Target, the tRNA (guanine-N(1)-)-methyltransferase of Protochlamydia amoebophila: MIVDILSLFPGYFKGPFDESILKRAQEKGLLTIRLTDIRDFADNRFHRVDDRPYGGGPGMVMMPQPVTMAIQHVKTPEAKVIYLSPQGRTLNAVKCRQLALEKHLILLCGHYEGIDQRVLDEEVDEEISIGDYVLTNGCLAAIVLLDAFSRFIPGVLGHPSAAAEDSFEGGLLDYPHYTRPEVFQGCSVPNVLLSGNHQEIAKWRHEQALKKTQEIRPDLLA

Starting design, a 78-residue minibinder: DRWDRSFDFLFRQLGEGLTPAQRARLREWWSAPKPGDLFPALGFSEAEARRFAESFAHMSYYERFKFLLEELRREERR

Predicted starting complex, target first:
């Protein structure tokens, strides 16, 4: 898979992809990450990429020409263009599985108040949110998206079933986890987990997951 | 469609000084996205088409447009 990341701050991406699982995925050729500075495509004397919004309002908006040129520079017929935005559909495991099947992704990072709407209308295939909050820019959201879907690329995780056992795969929050010691500060591991009865353990885990989901995320049960 | 709109954008950015006939020629080539349709239209031999097919398949829209623009200039110098 090829992933092109278009941003104003390529330096955001120097740490997250140089460690752990994502580094190994790149070394194996499962994932190729390319960084593009949108400033390189500004066609004006001062290399401006932003301007005042029409209609007034706070802040600045990314200009359509430099963003569109950056997209055209990396876009192939197989490419899917994703804009990271709080106005997008919230990322979930289903979307991550779908993205992991793509051959070429272009991750467009917004800066300032956002990007001129004409770019989103003409060039962007999907808007994706990582939650109901606003970040200083889209670079961190692109890191989260890439980290989340890369787990579903075959060969990235060491164990083939690890991604299938993650939270949100069965529509419930995760069950509680216990490890050694058996007693900690006067609190014992639940006896069912010590029983060796795998049917009762699975039943208990499901009941705990359901209880937690009903309490915290009842929307997942509708 | 987005393929045709990408041509129109790239032509506005890179096609300064070209005539309407040259634009029509580039658009004809652009509309043949498969190597099997494009390379005969450019006058490539079968051997030339095989040599370039793999690299062309990996070109971005920008790179494809630049390639076709250079082929237009070569055609006109003949």
């Amino acid at each position: 898979m090829i992933v092109d990341i278009l941003s104003l701050f390529p330096g955001y991406f120097k740490g997250p992809f140089d460690e752990s699982i994502l580094k190994r995925a790149q070394e194996k050729g499962l994932l190729t990450i390319r960084l593009t500075d949108i400033r390189d495509f500004a066609d004006n004397r001062f290399h401006r990429v932003d301007d005042r919004p029409y209609g007034g309002g706070p802040g600045m908006v990314m200009m359509p020409q430099p963003v569109t040129m950056a997209i055209q520079h990396v876009k192939t017929p197989e490419a899917k263009v994703i804009y990271l935005s709080p106005q997008g559909r919230t990322l979930n495991a289903v979307k991550c599985r779908q993205l992991a099947l793509e051959k070429h992704l272009i991750l467009l990072c917004g800066h300032y108040e956002g990007i001129d709407q004409r770019v989103l209308d003409e060039e962007v295939d999907e808007e994706i949110s990582i939650g109901d909050y606003v970040l200083t820019n889209g670079c961190l959201a692109a890191i989260v998206l890439l980290d989340a879907f890369s787990r579903f690329i075959p060969g990235v995780l060491g164990h083939p079933s690890a991604a299938a056992e993650d939270s949100f795969e069965g529509g419930l929050l995760d069950y509680p986890h216990y490890t050694r010691p058996e007693v900690f500060q006067g609190c014992s591991v639940p006896n069912v987990l010590l029983s060796g009865n795998h049917q009762e353990i699975a039943k208990w885990r499901h009941e705990q997951a359901l209880k937690k989901t009903q309490e915290i995320r009842p929307d997942l049960l509708a | 469609d987005r393929w045709d709109r990408s041509f129109d954008f790239l032509f506005r950015q890179l096609g300064e000084g070209l005539t309407p006939a040259q634009r029509a020629r580039l658009r004809e080539w652009w509309s043949a996205p498969k190597p099997g349709d494009l390379f005969p239209a450019l006058g490539f031999s079968e051997a030339e088409a095989r040599r370039f097919a793999e690299s062309f398949a990996h070109m971005s829209y920008y790179e494809r447009f630049k390639f076709l623009l250079e082929e237009l200039r070569r055609e006109e110098r003949r």

The site spans the target's Q65–V74 helix, its K75–P77 loop and an acidic patch around its E122. Binder helix 1 meets the helix and the acidic patch, while binder S60, Y61 and Y62 hydrogen-bond to the backbone where helix becomes loop.

Every structure and binding outcome here comes from computation, not experiment. Each variant alters the template, the best design so far. Residues are the binder's unless marked as the target's.

## Variant 1

Q: Q13, in helix 1, hydrogen-bonds to target Q65 and rests against target Q65 and M69. Would skipping Q13->Y mean missing a better binder?

A: Yes, predicted binding improves slightly, and this becomes the template. Y13 gives up the hydrogen bond but touches both residues and reaches target D43. The broader ring probably covers more surface.

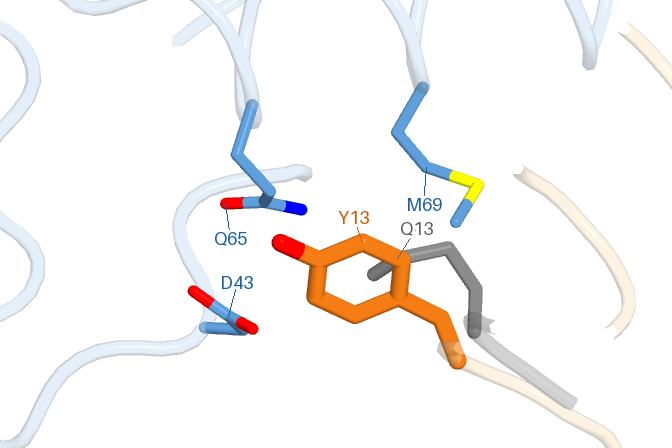
Q13->Y beside target D43, Q65 and M69, with the old side chain gray, the new one orange and target residues blue. Only one of the repeated predictions is pictured each time, with dashes for its possible hydrogen bonds; the discussion ignores those that don't recur across predictions.

## Variant 2

Q: In helix 1, R5 forms a salt bridge with target E122, while S6 hydrogen-bonds to target Q72 and L10 leans on it. How does R5->H + S6->Y + L10->N fare?

A: Far worse in the prediction, with no reliable placement of the binder. Losing charge and nonpolar surface while adding bulk may disrupt this face, but no single swap can be blamed.

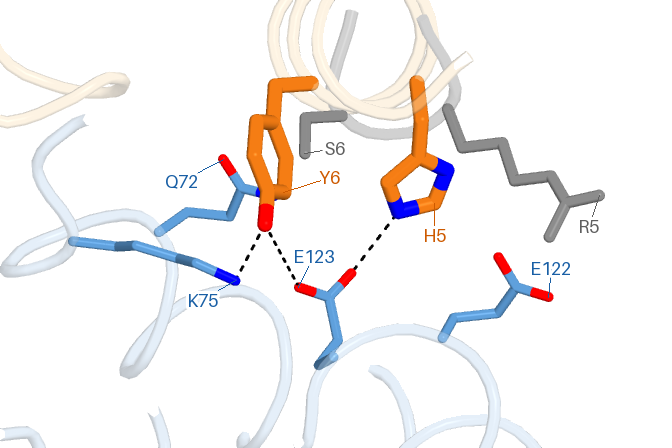
S6->Y and R5->H with target Q72, K75, E122 and E123.

## Variant 3

Q: Y13 touches target D43, Q65 and M69; F52 (helix 4) and R74 (helix 5) make no lasting contact. Does Y13->F + F52->Y + R74->A make the binder stick better?

A: No, modelled binding worsens. F13 loses target D43, and R2 loses contacts at the acidic patch, although W3 gains target P77. The tyrosine hydroxyl may matter, but it is not tested alone.

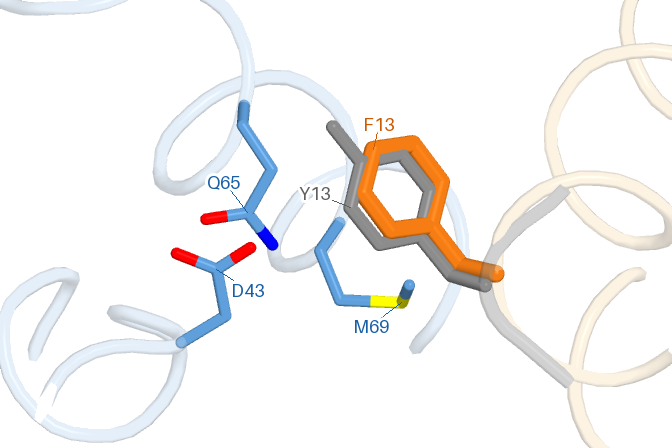
Y13->F with target D43, Q65 and M69.

## Variant 4

Q: R5 lies against target E122 and pairs with its charge. Does R5->N retain less affinity than the template?

A: No, predicted affinity is about the same, and the template stays. N5 hydrogen-bonds to target E122 while contacts elsewhere shift both ways, suggesting that a neutral polar partner suffices.

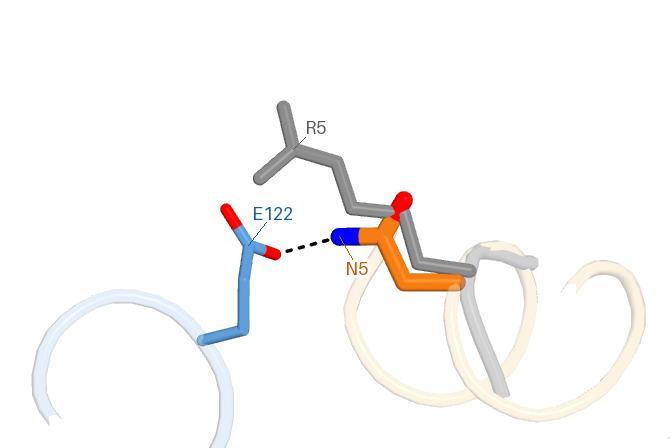
R5->N with target E122.

## Variant 5

Q: L10 touches target Q72, Y13 covers target D43, Q65 and M69, and loop residue S60 meets target V74 and the target H73 backbone. Would dropping L10->K + Y13->N + S60->Y sacrifice a better binder?

A: No, predicted binding falls sharply, and no dependable pose emerges. The swaps plausibly strip away nonpolar packing and crowd a close backbone approach, though their effects cannot be separated.

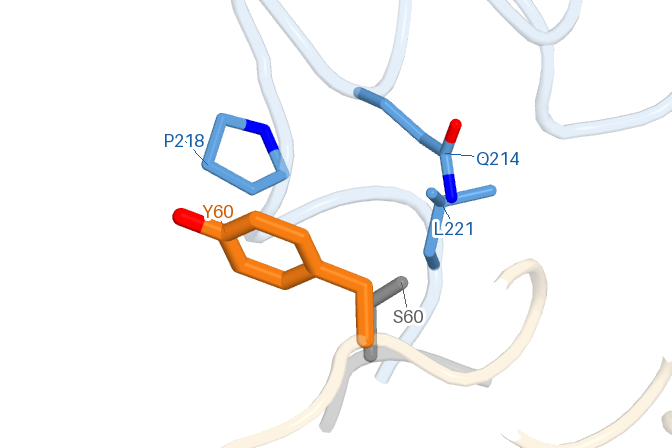
S60->Y with target Q214, P218 and L221, the old binder overlaid on the new pose.

## Variant 6

Q: Y61, in helix 5, lies along target K75, T76 and P77, bonding backbone to backbone with the first. How does Y61->E compare with the template?

A: It is predicted to fare far worse. The contacts of E61 are unknown, but a charged carboxylate is probably a poor substitute for a ring spread over this loop.

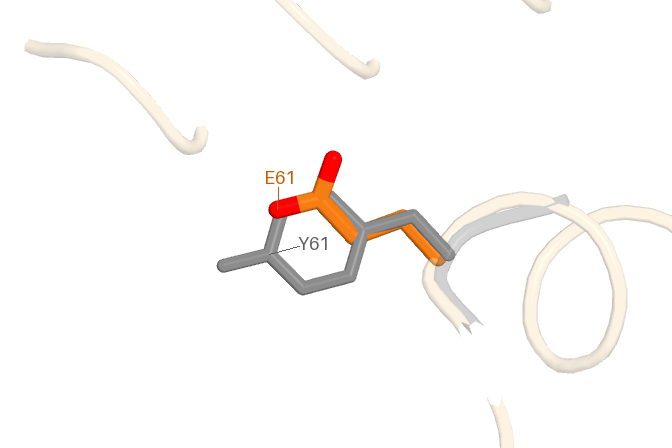
Y61->E, the old binder overlaid on the new pose, with no target residue near enough to draw.

## Variant 7

Q: S6 hydrogen-bonds to target Q72; F44 (loop) and A57 (helix 4) have no regular target partner. Does S6->R + F44->M + A57->P strengthen binding?

A: Yes, computed binding improves, and all three swaps enter the template. R6 keeps the hydrogen bond, lies against target Q72 and forms a salt bridge with target E123, while P57 grazes target E78. The new bridge may outweigh the nearby positive charge of target K75 and the loss of R2's bridge to target D125, though R6 is not isolated here.

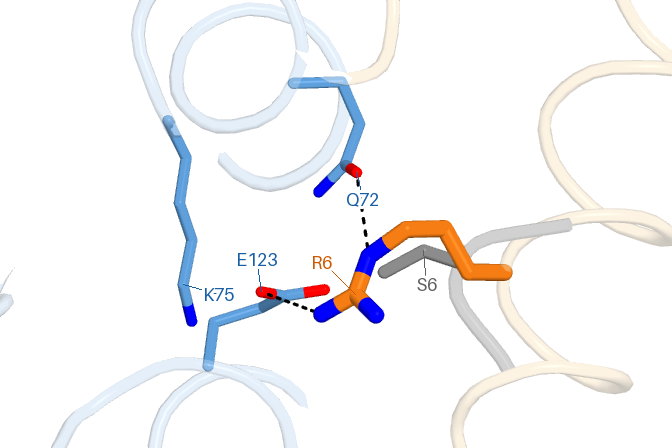
S6->R with target Q72, K75 and E123.

## Variant 8

Q: S31 (helix 2), P33 (loop) and E54 (helix 4) make no sustained target contact. Does S31->N + P33->R + E54->A lower affinity?

A: No, predicted affinity rises slightly, making this the template. The new residues do not engage the target either, so contacts leave the gain unexplained.

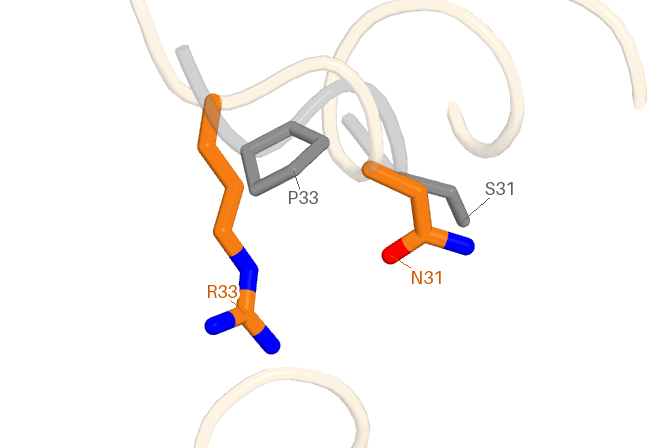
S31->N and P33->R, with no target residue in drawing range.

## Variant 9

Q: R64, in helix 5, rests on target P77; F39 (helix 3) and S45 (loop) lack stable contacts. Would omitting F39->Q + S45->G + R64->M forfeit an improvement?

A: No, expected binding is about equal, and the template stands. M64 lets go of target P77, but F56 picks it up, and R2 and L10 gain contacts, which may compensate.

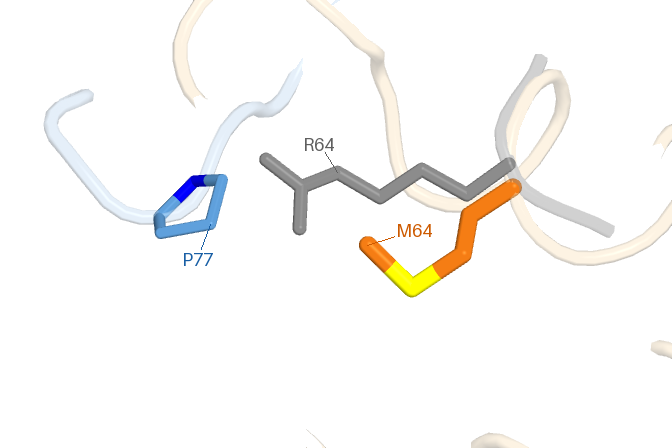
R64->M with target P77.

## Variant 10

Q: R12 (helix 1), K34 (loop) and F56 (helix 4) have no consistent hold on the target. How does R12->E + K34->T + F56->M fare?

A: Worse, as modelled. None of the replacements engages the target, and L10 even gains target M69, so the contacts offer no explanation.

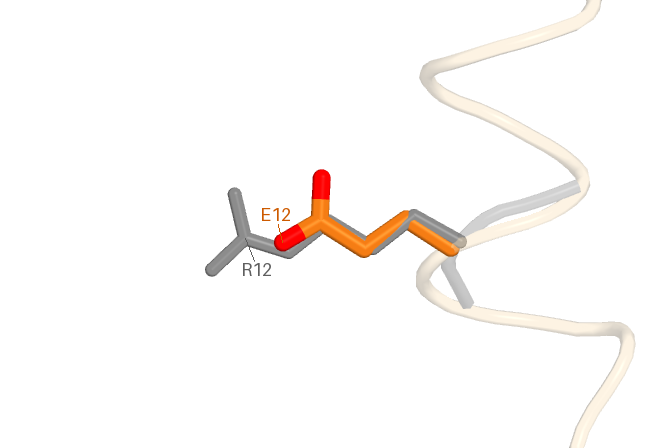
R12->E, with no target residue close enough to show.

## Variant 11

Q: R6 engages target Q72 and E123, P57 now brushes target T76, and loop residue E16 has no lasting contact. Does R6->S + E16->K + P57->A tighten binding?

A: No, predicted binding weakens. S6 keeps only the hydrogen bond to target Q72, and S60 and Y62 each lose a contact with that residue. R2 regains its bridge to target D125, apparently too little to offset the combined swaps.

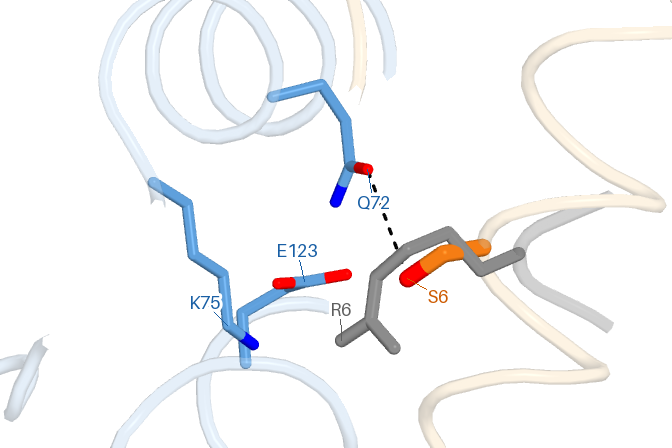
R6->S with target Q72, K75 and E123.

## Variant 12

Q: Y61 spans target K75, T76 and P77. Does Y61->I retain less affinity?

A: Yes, computed affinity drops. I61 keeps the backbone bond and touches target Q72 and K75, but leaves target T76 and P77. Despite gains elsewhere, R6 and L10 lose target Q72. A short, branched side chain seems unable to cover the loop.

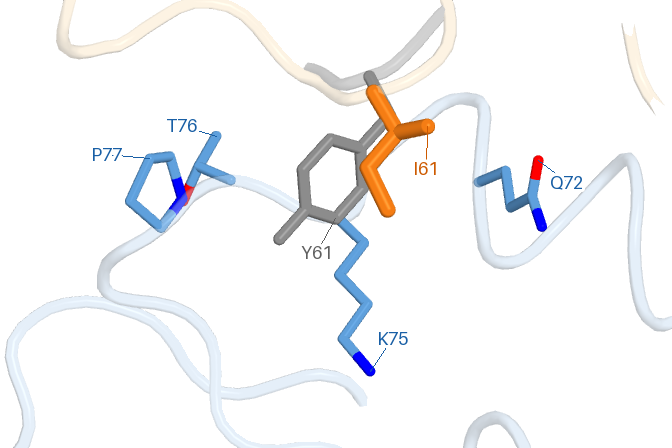
Y61->I with target Q72, K75, T76 and P77.

## Variant 13

Q: F56, in helix 4, has no persistent target contact. Would passing over F56->M mean missing a better binder?

A: No, predicted binding declines. M56 makes no stable contact either, yet Y62 stops packing against target Q72 and R64 leaves target P77. F56 may brace helix 5, which could also account for variant 10.

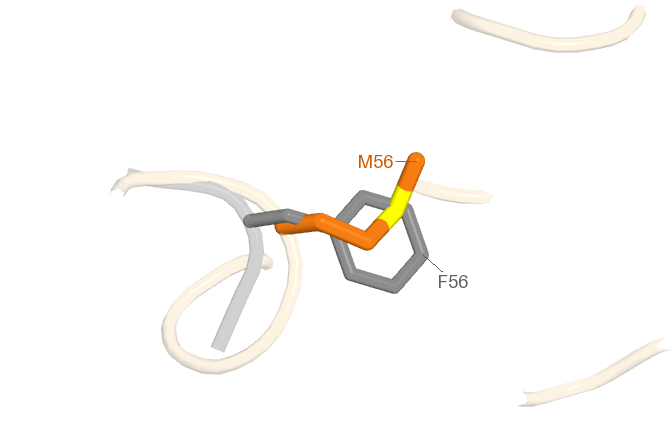
F56->M, with no target residue near enough to appear.

## Variant 14

Q: R6 hydrogen-bonds to target Q72 and bridges to target E123, close to target K75. How does R6->H fare against the template?

A: Far worse, by prediction. H6 holds target Q72 but loses the salt bridge, and S60 loses contacts too. Arginine's reach and charge likely matter. Serine also lacks the bridge, yet variant 11 suffers less, so the ring may fit poorly as well.

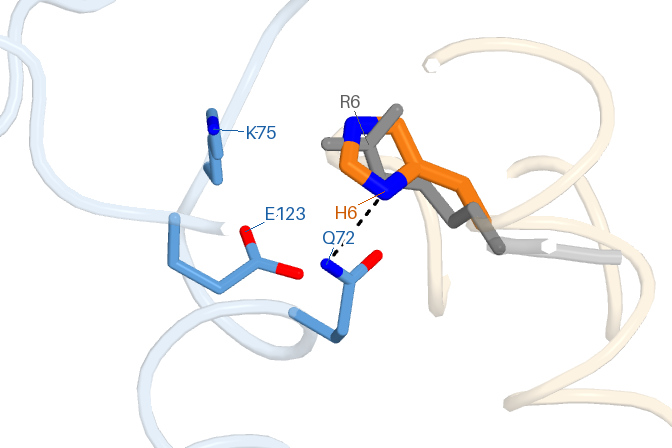
R6->H with target Q72, K75 and E123.

## Variant 15

Q: L10 touches target Q72, loop residue M59 skims target T76, and Y61 covers the target's K75–P77 loop. Does L10->Y + M59->H + Y61->W make the binder stick better?

A: No, modelled binding is far worse, with no trustworthy pose. Larger rings may crowd the interface. Every variant replacing L10 fails this way, but none replaces it alone.

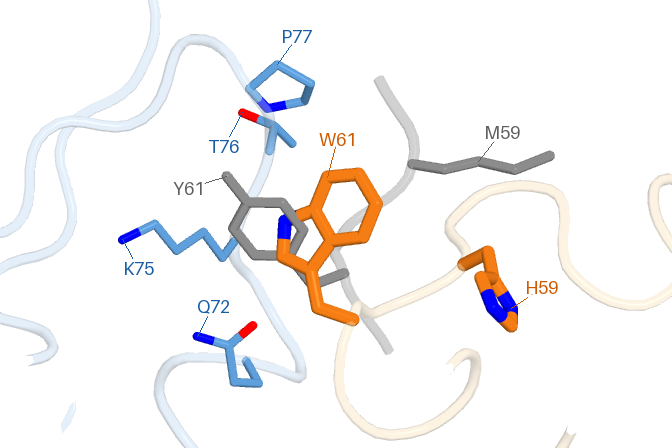
Y61->W and M59->H with target Q72, K75, T76 and P77.

## What the target wants

The best design is variant 8: DRWDRRFDFLFRYLGEGLTPAQRARLREWWNARKPGDLFPALGMSEAEARRFAASFPHMSYYERFKFLLEELRREERR

It carries S6->R + Q13->Y + S31->N + P33->R + F44->M + E54->A + A57->P. Its predicted binding is far better than the starting design's, with moderate confidence in the modelled interface.

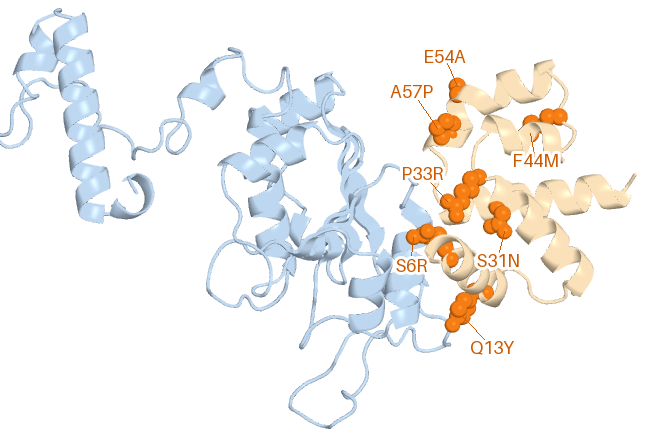
The final complex, with the target pale blue, the binder pale orange and side chains that differ from the start as orange spheres.

On helix 1, the predictions favor a long, positive arginine at position 6 for target Q72 and E123, and tyrosine at 13 for target D43, Q65 and M69. F9, never varied, and L10 supply nonpolar packing against the target helix. Position 5 accepts arginine or asparagine opposite target E122.

At the target loop, they favor tyrosine at 61, flanked by the backbone hydrogen bonds of S60 and Y62 and perhaps supported by F56. R64 appears more dispensable.

The predictions argue against histidine at 6, glutamate or isoleucine at 61, and methionine at 56. Replacing L10, enlarging S60 or removing the Y13 hydroxyl also looks risky, though that evidence comes only from combined swaps.